Student: This site on a bacterial toxin mixes hydrophobic side chains with acidic and basic ones. How can a nanobody cover the greasy parts while accommodating both kinds of charge?

The target sequence is: MEFEFDDAKSAANKIKHGISFDEAQAIWEDSAYLEIPAKTIDEPRNMIIGLIGNKHWSAVITYRDDRIRLISVRRSRIEEIELYESI

The starting nanobody is: EVQLVESGGGLVQPGGSLTLSCAASGSSVSDYLMAWYRQAPGKKRELVAGIRNNGRTFYMDSVKGRFTISRDNAKNSVYLQMNSLRAEDTAVYYCAAIGVSEDYSLTEYWGQGTLVTVSS

Predicted structure:
Amino acid sequence: MEFEFDDAKSAANKIKHGISFDEAQAIWEDSAYLEIPAKTIDEPRNMIIGLIGNKHWSAVITYRDDRIRLISVRRSRIEEIELYESI
Amino acid sequence: EVQLVESGGGLVQPGGSLTLSCAASGSSVSDYLMAWYRQAPGKKRELVAGIRNNGRTFYMDSVKGRFTISRDNAKNSVYLQMNSLRAEDTAVYYCAAIGVSEDYSLTEYWGQGTLVTVSS
Repeated sequence: MEFEFDDAKSAANKIKHGISFDEAQAIWEDSAYLEIPAKTIDEPRNMIIGLIGNKHWSAVITYRDDRIRLISVRRSRIEEIELYESI
Repeated sequence: EVQLVESGGGLVQPGGSLTLSCAASGSSVSDYLMAWYRQAPGKKRELVAGIRNNGRTFYMDSVKGRFTISRDNAKNSVYLQMNSLRAEDTAVYYCAAIGVSEDYSLTEYWGQGTLVTVSS
């Protein structure tokens, strides 16, 4: 599994949400992560909900060929946690 | 916006089978994480099975090997094949379409439910 991202956006994400896109790649180590289609006008995107340690994170991604491009990552909202935990 | 209508519920004996159907209109089922939930009296609603937009499926532990979720994009429908039914499977079953809006908020659309009763 290969990842890509904009370094400046990763640094901004760390400041705003407390996680860089390098650190966020650990979401995909959660074998129970969820992938949910996101409504978009242009490029298809998905939301990934998963655990790093005991904390739930929600990532927005798009696929570029066989790479995953990280767009944003934040702590999961309550309803996202509830969905994740219902599985 | 998607509207969901479940059908196929009924009374069945232990060990029996039922097929639930969920017909969607207004949007394609392929644009959502489609799922079946159930709620028994006095219990909270629980996820039973789901199918992602890419076709991959997942199940709660107690139904693995007995239930199969499937999707027919041409008929814009999702199905739950339930085999080897048990009394504890008695519940109202709901079809749900789960997506993410442009502002990255979860959106959930629900059917009205179909009752499954497993009884001797």

Tutor: Every structure and outcome here is predicted rather than measured, so real binding may differ. Numbering runs sequentially along each chain, without an antibody scheme. At the start, the binder's CDR3 lays V100 against target I36, A38 and M47, and pairs its backbone with P37 and K39. Binder I98 and L106 meet the helix carrying target L83, while CDR2 and framework L47 add further contacts.

Student: What does the first step, T107->V in CDR3, do?

Tutor: It scores far below the starting design. Binder T107 has no stable contact with the target, and with valine the complex cannot be placed reliably, so contacts don't explain the drop. Threonine stays.

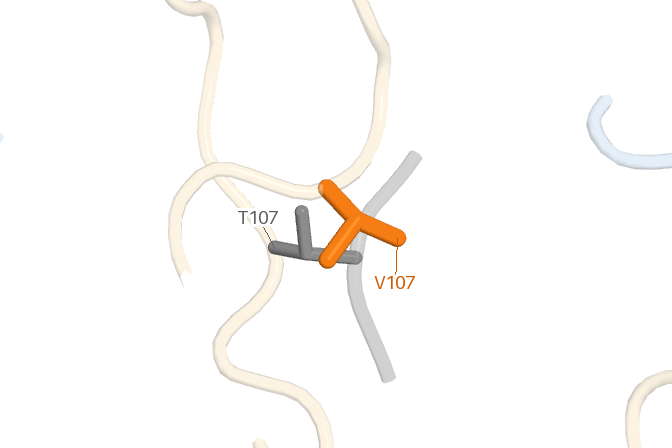
T107->V, with the old side chain gray and the new one orange; target residues, blue in close-ups, are too distant to appear here. The close-ups each come from a single predicted structure, whose polar contacts are dashed; some don't hold up in repeat predictions, and the text doesn't count them.

Student: And G99->K, also in CDR3?

Tutor: That scores far below the start too. Binder G99 only grazes target I36 and P37, and the lysine variant has no trustworthy predicted arrangement. The cause remains unclear, and glycine is kept.

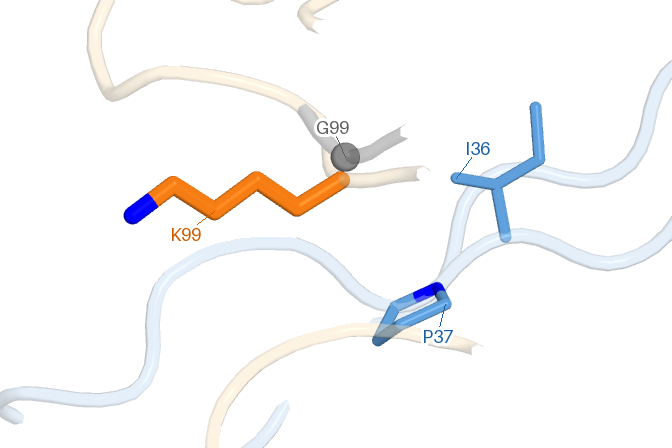
G99->K beside target I36 and P37.

Student: What about Y104->D in the same loop?

Tutor: It scores below the start and is dropped. The binder's tyrosine hydrogen-bonds to target R45, rests against V60 and makes a backbone hydrogen bond to R74. Aspartate has backbone bonds to R74 and R77 but loses the R45 and V60 contacts. Apparently a negative charge near arginines cannot replace the ring's reach and surface.

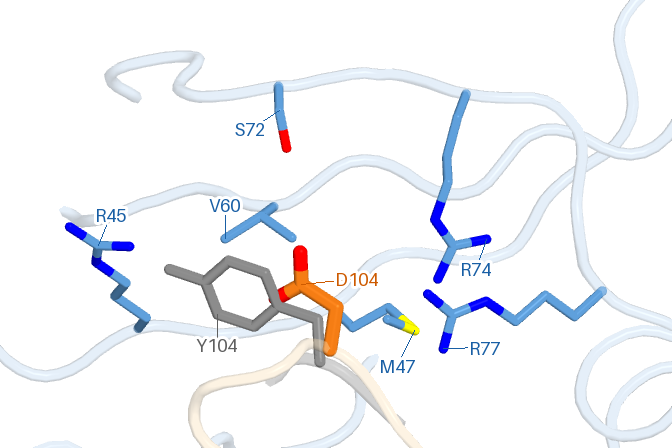
Y104->D among target R45, M47, V60, R74 and R77.

Student: Next door, how does S105->R fare?

Tutor: It scores above the start and becomes the best design so far. Serine hydrogen-bonds to target R77, whereas arginine lies against R77 and forms a salt bridge with target E79. The bridge and added packing probably outweigh having two positive charges close together.

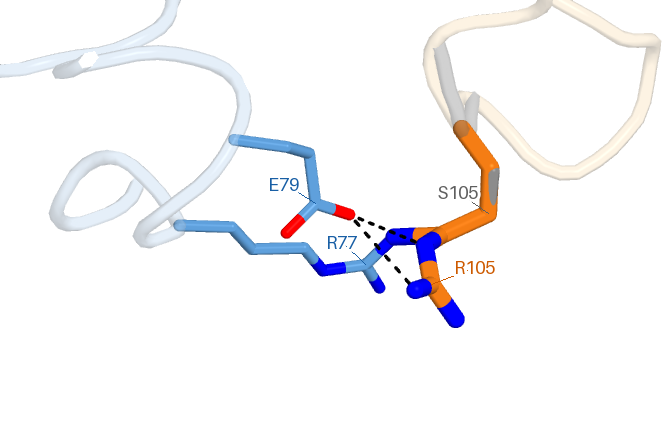
S105->R with target R77 and E79.

Student: With R105 carried forward, what does Y104->G do?

Tutor: The design scores below the best so far. Glycine makes a backbone hydrogen bond to target R77, but the contacts with R45, V60 and R74 disappear. Both replacements at 104 still bond through the backbone, which suggests that the tyrosine side chain itself matters. It stays.

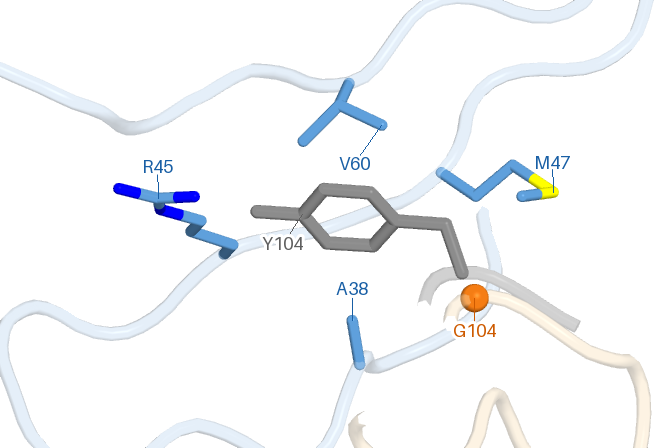
Y104->G with target A38, R45, M47 and V60.

Student: Over in CDR2, what comes of R52->D?

Tutor: This scores far above the best design so far and takes its place. Arginine's hydrogen bond to the backbone of target Y33 is lost, and aspartate sits near target E35, normally an unfavorable pairing. But other contacts appear: binder L33 meets target I36, and binder N53 and N54 hydrogen-bond to target N46 and E35, respectively. Removing the long arginine may let its neighbors settle against the target.

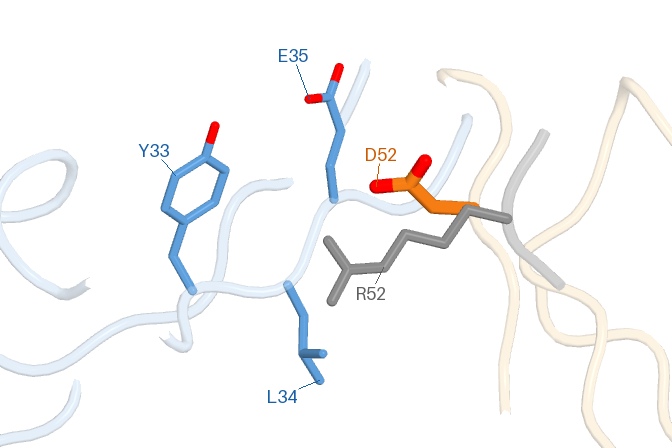
R52->D beside target Y33, L34 and E35.

Student: Now that the design carries S105->R + R52->D, what about G99->V?

Tutor: It scores about level with that design and isn't kept. Valine presses against target P37 and K39, where glycine only skims I36 and P37, but binder Y104 loses its backbone bond to target R74. Gain and loss may cancel.

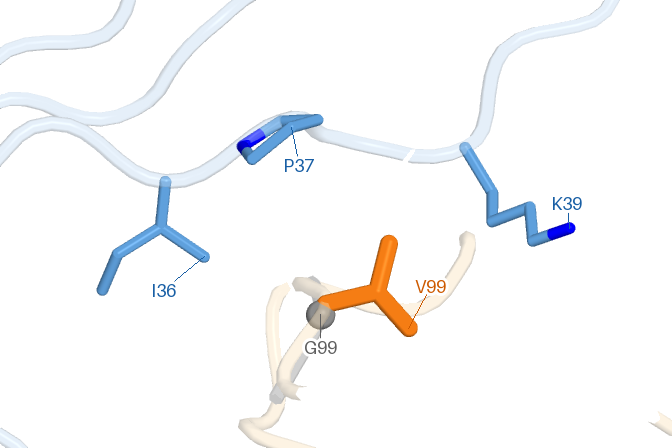
G99->V with target I36, P37 and K39.

Student: How does E102->F in CDR3 compare?

Tutor: There is no real change, so glutamate stays. It already leans on target K39, and phenylalanine extends that contact to T40 and I41. Covering more of this target loop seems to add little.

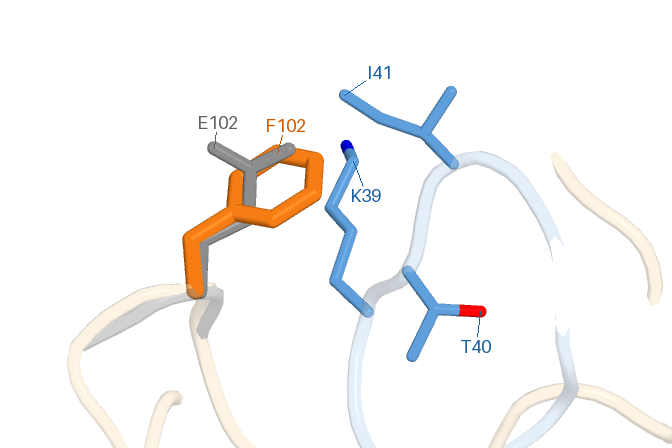
E102->F with target K39, T40 and I41.

Student: What happens with D31->N in CDR1?

Tutor: It roughly ties with the best design so far and is set aside. Either residue merely brushes target P37, so the negative charge appears unimportant here.

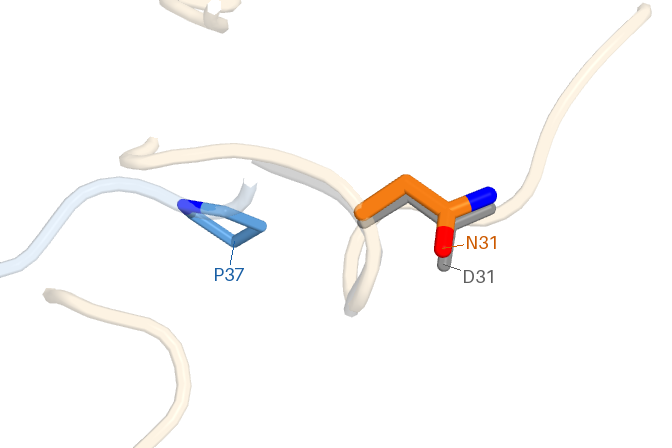
D31->N near target P37.

Student: And its neighbor, S30->G?

Tutor: That scores about the same too. Serine and glycine both have marginal contact with target P37, so there is probably little to lose by removing the side chain. Serine remains.

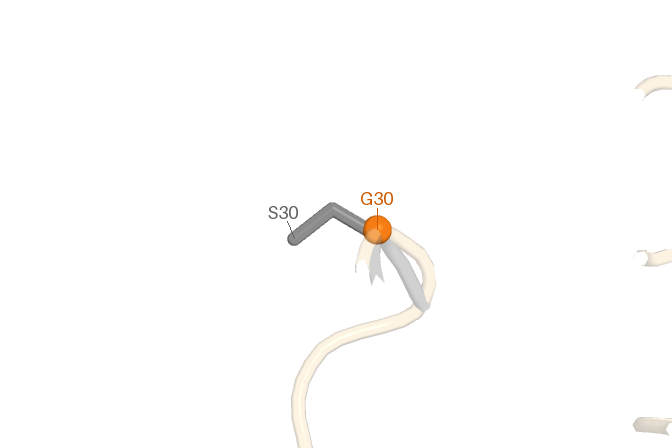
S30->G, with no target residue near enough to draw.

Student: Back in CDR3, what does G99->R give?

Tutor: It scores on a par with the best design so far and isn't adopted. Unlike glycine, arginine lies against target K39, bringing like charges together. Binder L33 loses target I36, and binder Y104 loses its backbone bond to target R74. Since arginine is tolerated, neither bulk nor positive charge alone explains the earlier lysine result. That mutation lacks D52 and R105 alongside it, so the background may matter.

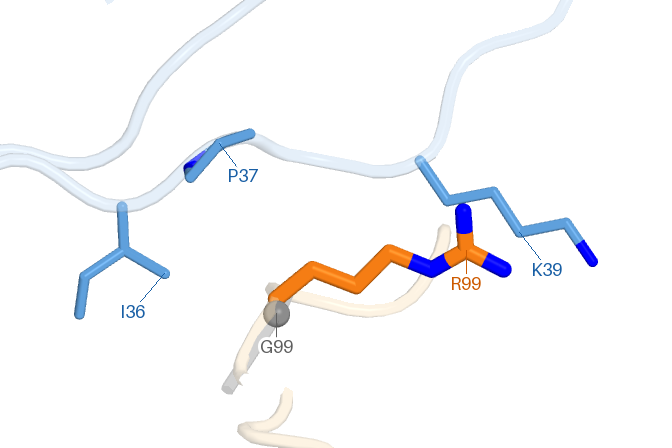
G99->R with target I36, P37 and K39.

Student: What about reversing a CDR1 charge with D31->K?

Tutor: The score hardly moves, and aspartate stays. Lysine, like aspartate, only skims target P37. Negative, neutral and positive residues all fare alike here, as one might expect at the rim of an interface.

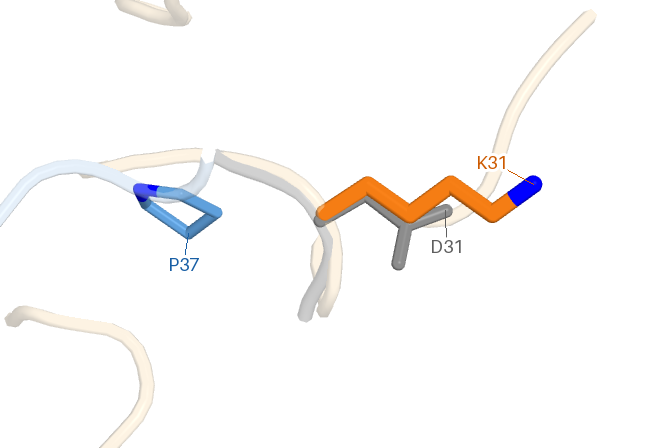
D31->K near target P37.

Student: And Y32->F, beside it?

Tutor: It scores level with the best design so far, which is retained. Both rings make only glancing contact with target P37, so the hydroxyl seems to contribute little.

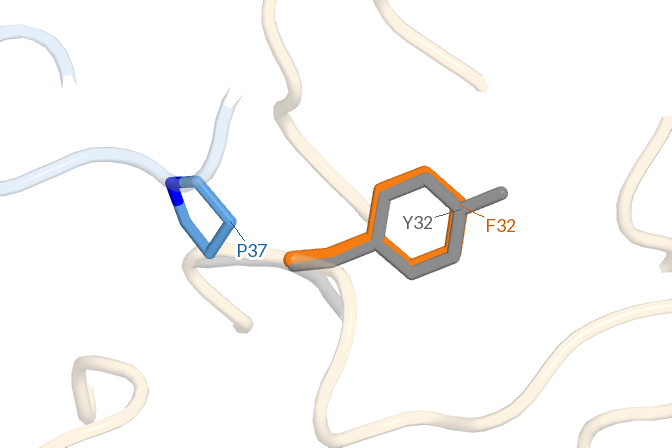
Y32->F near target P37.

Student: What does lengthening the CDR2 acid, D52->E, do?

Tutor: It scores neither clearly above nor below, so D52 remains. Glutamate sits lightly by target Y33, L34 and E35, without aspartate's close approach to the E35 charge. Hydrogen bonds from binder N53 to target N46 and from binder R56 to the backbone of target S31 are lost. Less repulsion may offset those losses, and the result fits the idea that removing arginine is what helps.

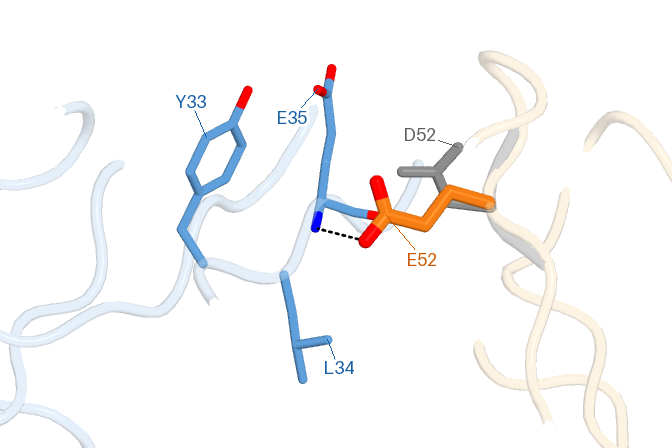
D52->E beside target Y33, L34 and E35.

Student: How about S101->D in CDR3?

Tutor: The result is essentially unchanged, and serine is kept. Both residues scarcely reach target K39, so the acid gains no salt bridge. Binder Y104 adds contact with target A38 and a backbone bond to R77, while binder N53 loses its bond to target N46, perhaps an even trade.

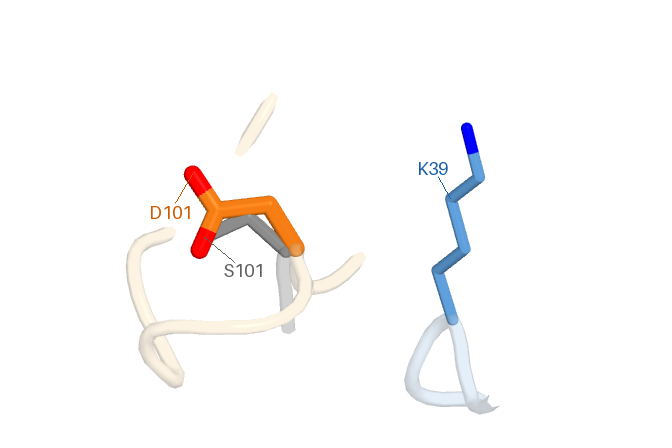
S101->D near target K39.

Student: What follows from L33->W in CDR1?

Tutor: It scores about even with the best design so far, so leucine stays. Leucine touches target I36, while tryptophan also reaches L34, L83 and I87. Binder L47 gains contact with target S86, and binder N53 loses its bond to target N46. This hydrophobic patch seems to have room for a large ring without rewarding it.

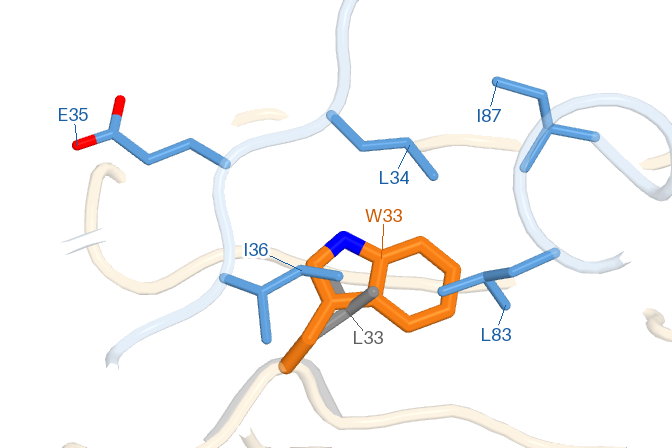
L33->W among target L34, E35, I36, L83 and I87.

Student: And S30->W in the same loop?

Tutor: Again the score is much the same, and the mutation is left out. Tryptophan grazes target P37 just as serine does, so its extra surface apparently goes unused.

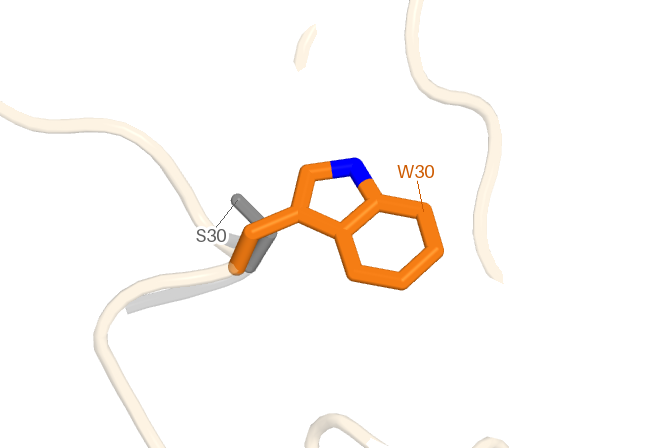
S30->W, with no target residue near enough to draw.

Student: Which design is best overall?

Tutor: The one carrying S105->R + R52->D. It scores far above the start, and its interface is predicted with confidence.

Its sequence is: EVQLVESGGGLVQPGGSLTLSCAASGSSVSDYLMAWYRQAPGKKRELVAGIDNNGRTFYMDSVKGRFTISRDNAKNSVYLQMNSLRAEDTAVYYCAAIGVSEDYRLTEYWGQGTLVTVSS

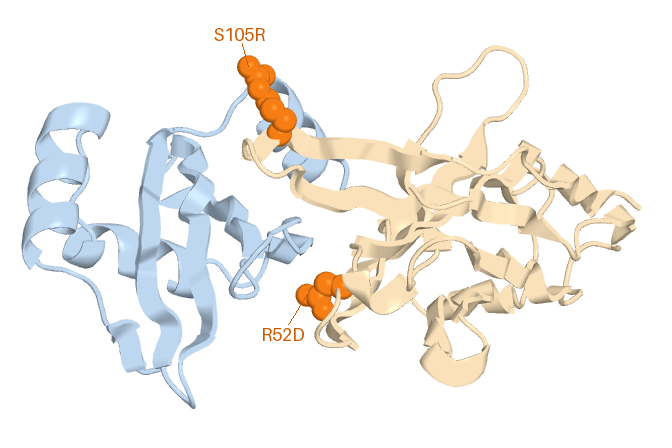
The whole final complex, with the target pale blue, the binder pale orange and the side chains that differ from the start as orange spheres.

Student: So what does this target want from a binder?

Tutor: The predictions favor a hydrophobic CDR3 core, with V100 against target I36, A38 and M47, and I98 and L106 against target L83, though no step tests these positions. They favor tyrosine at binder 104, reaching target R45 and V60, and arginine at 105, pairing with target E79.

In CDR2, they prefer an acidic residue to arginine at 52. Around it, binder N54 and R56 hydrogen-bond to target E35 and the Y33 backbone, while binder F58 and L47 cover target I87.

They argue against trading Y104 for a small or acidic residue, and warrant caution with valine at 107 and lysine at 99, both unexplained losses in the starting design. The mutations at binder 30 to 32 and 101 bring no predicted gain, nor do larger rings at 33 and 102. Judge a mutation by its effect across the whole interface, because more contact at one position need not mean a better design.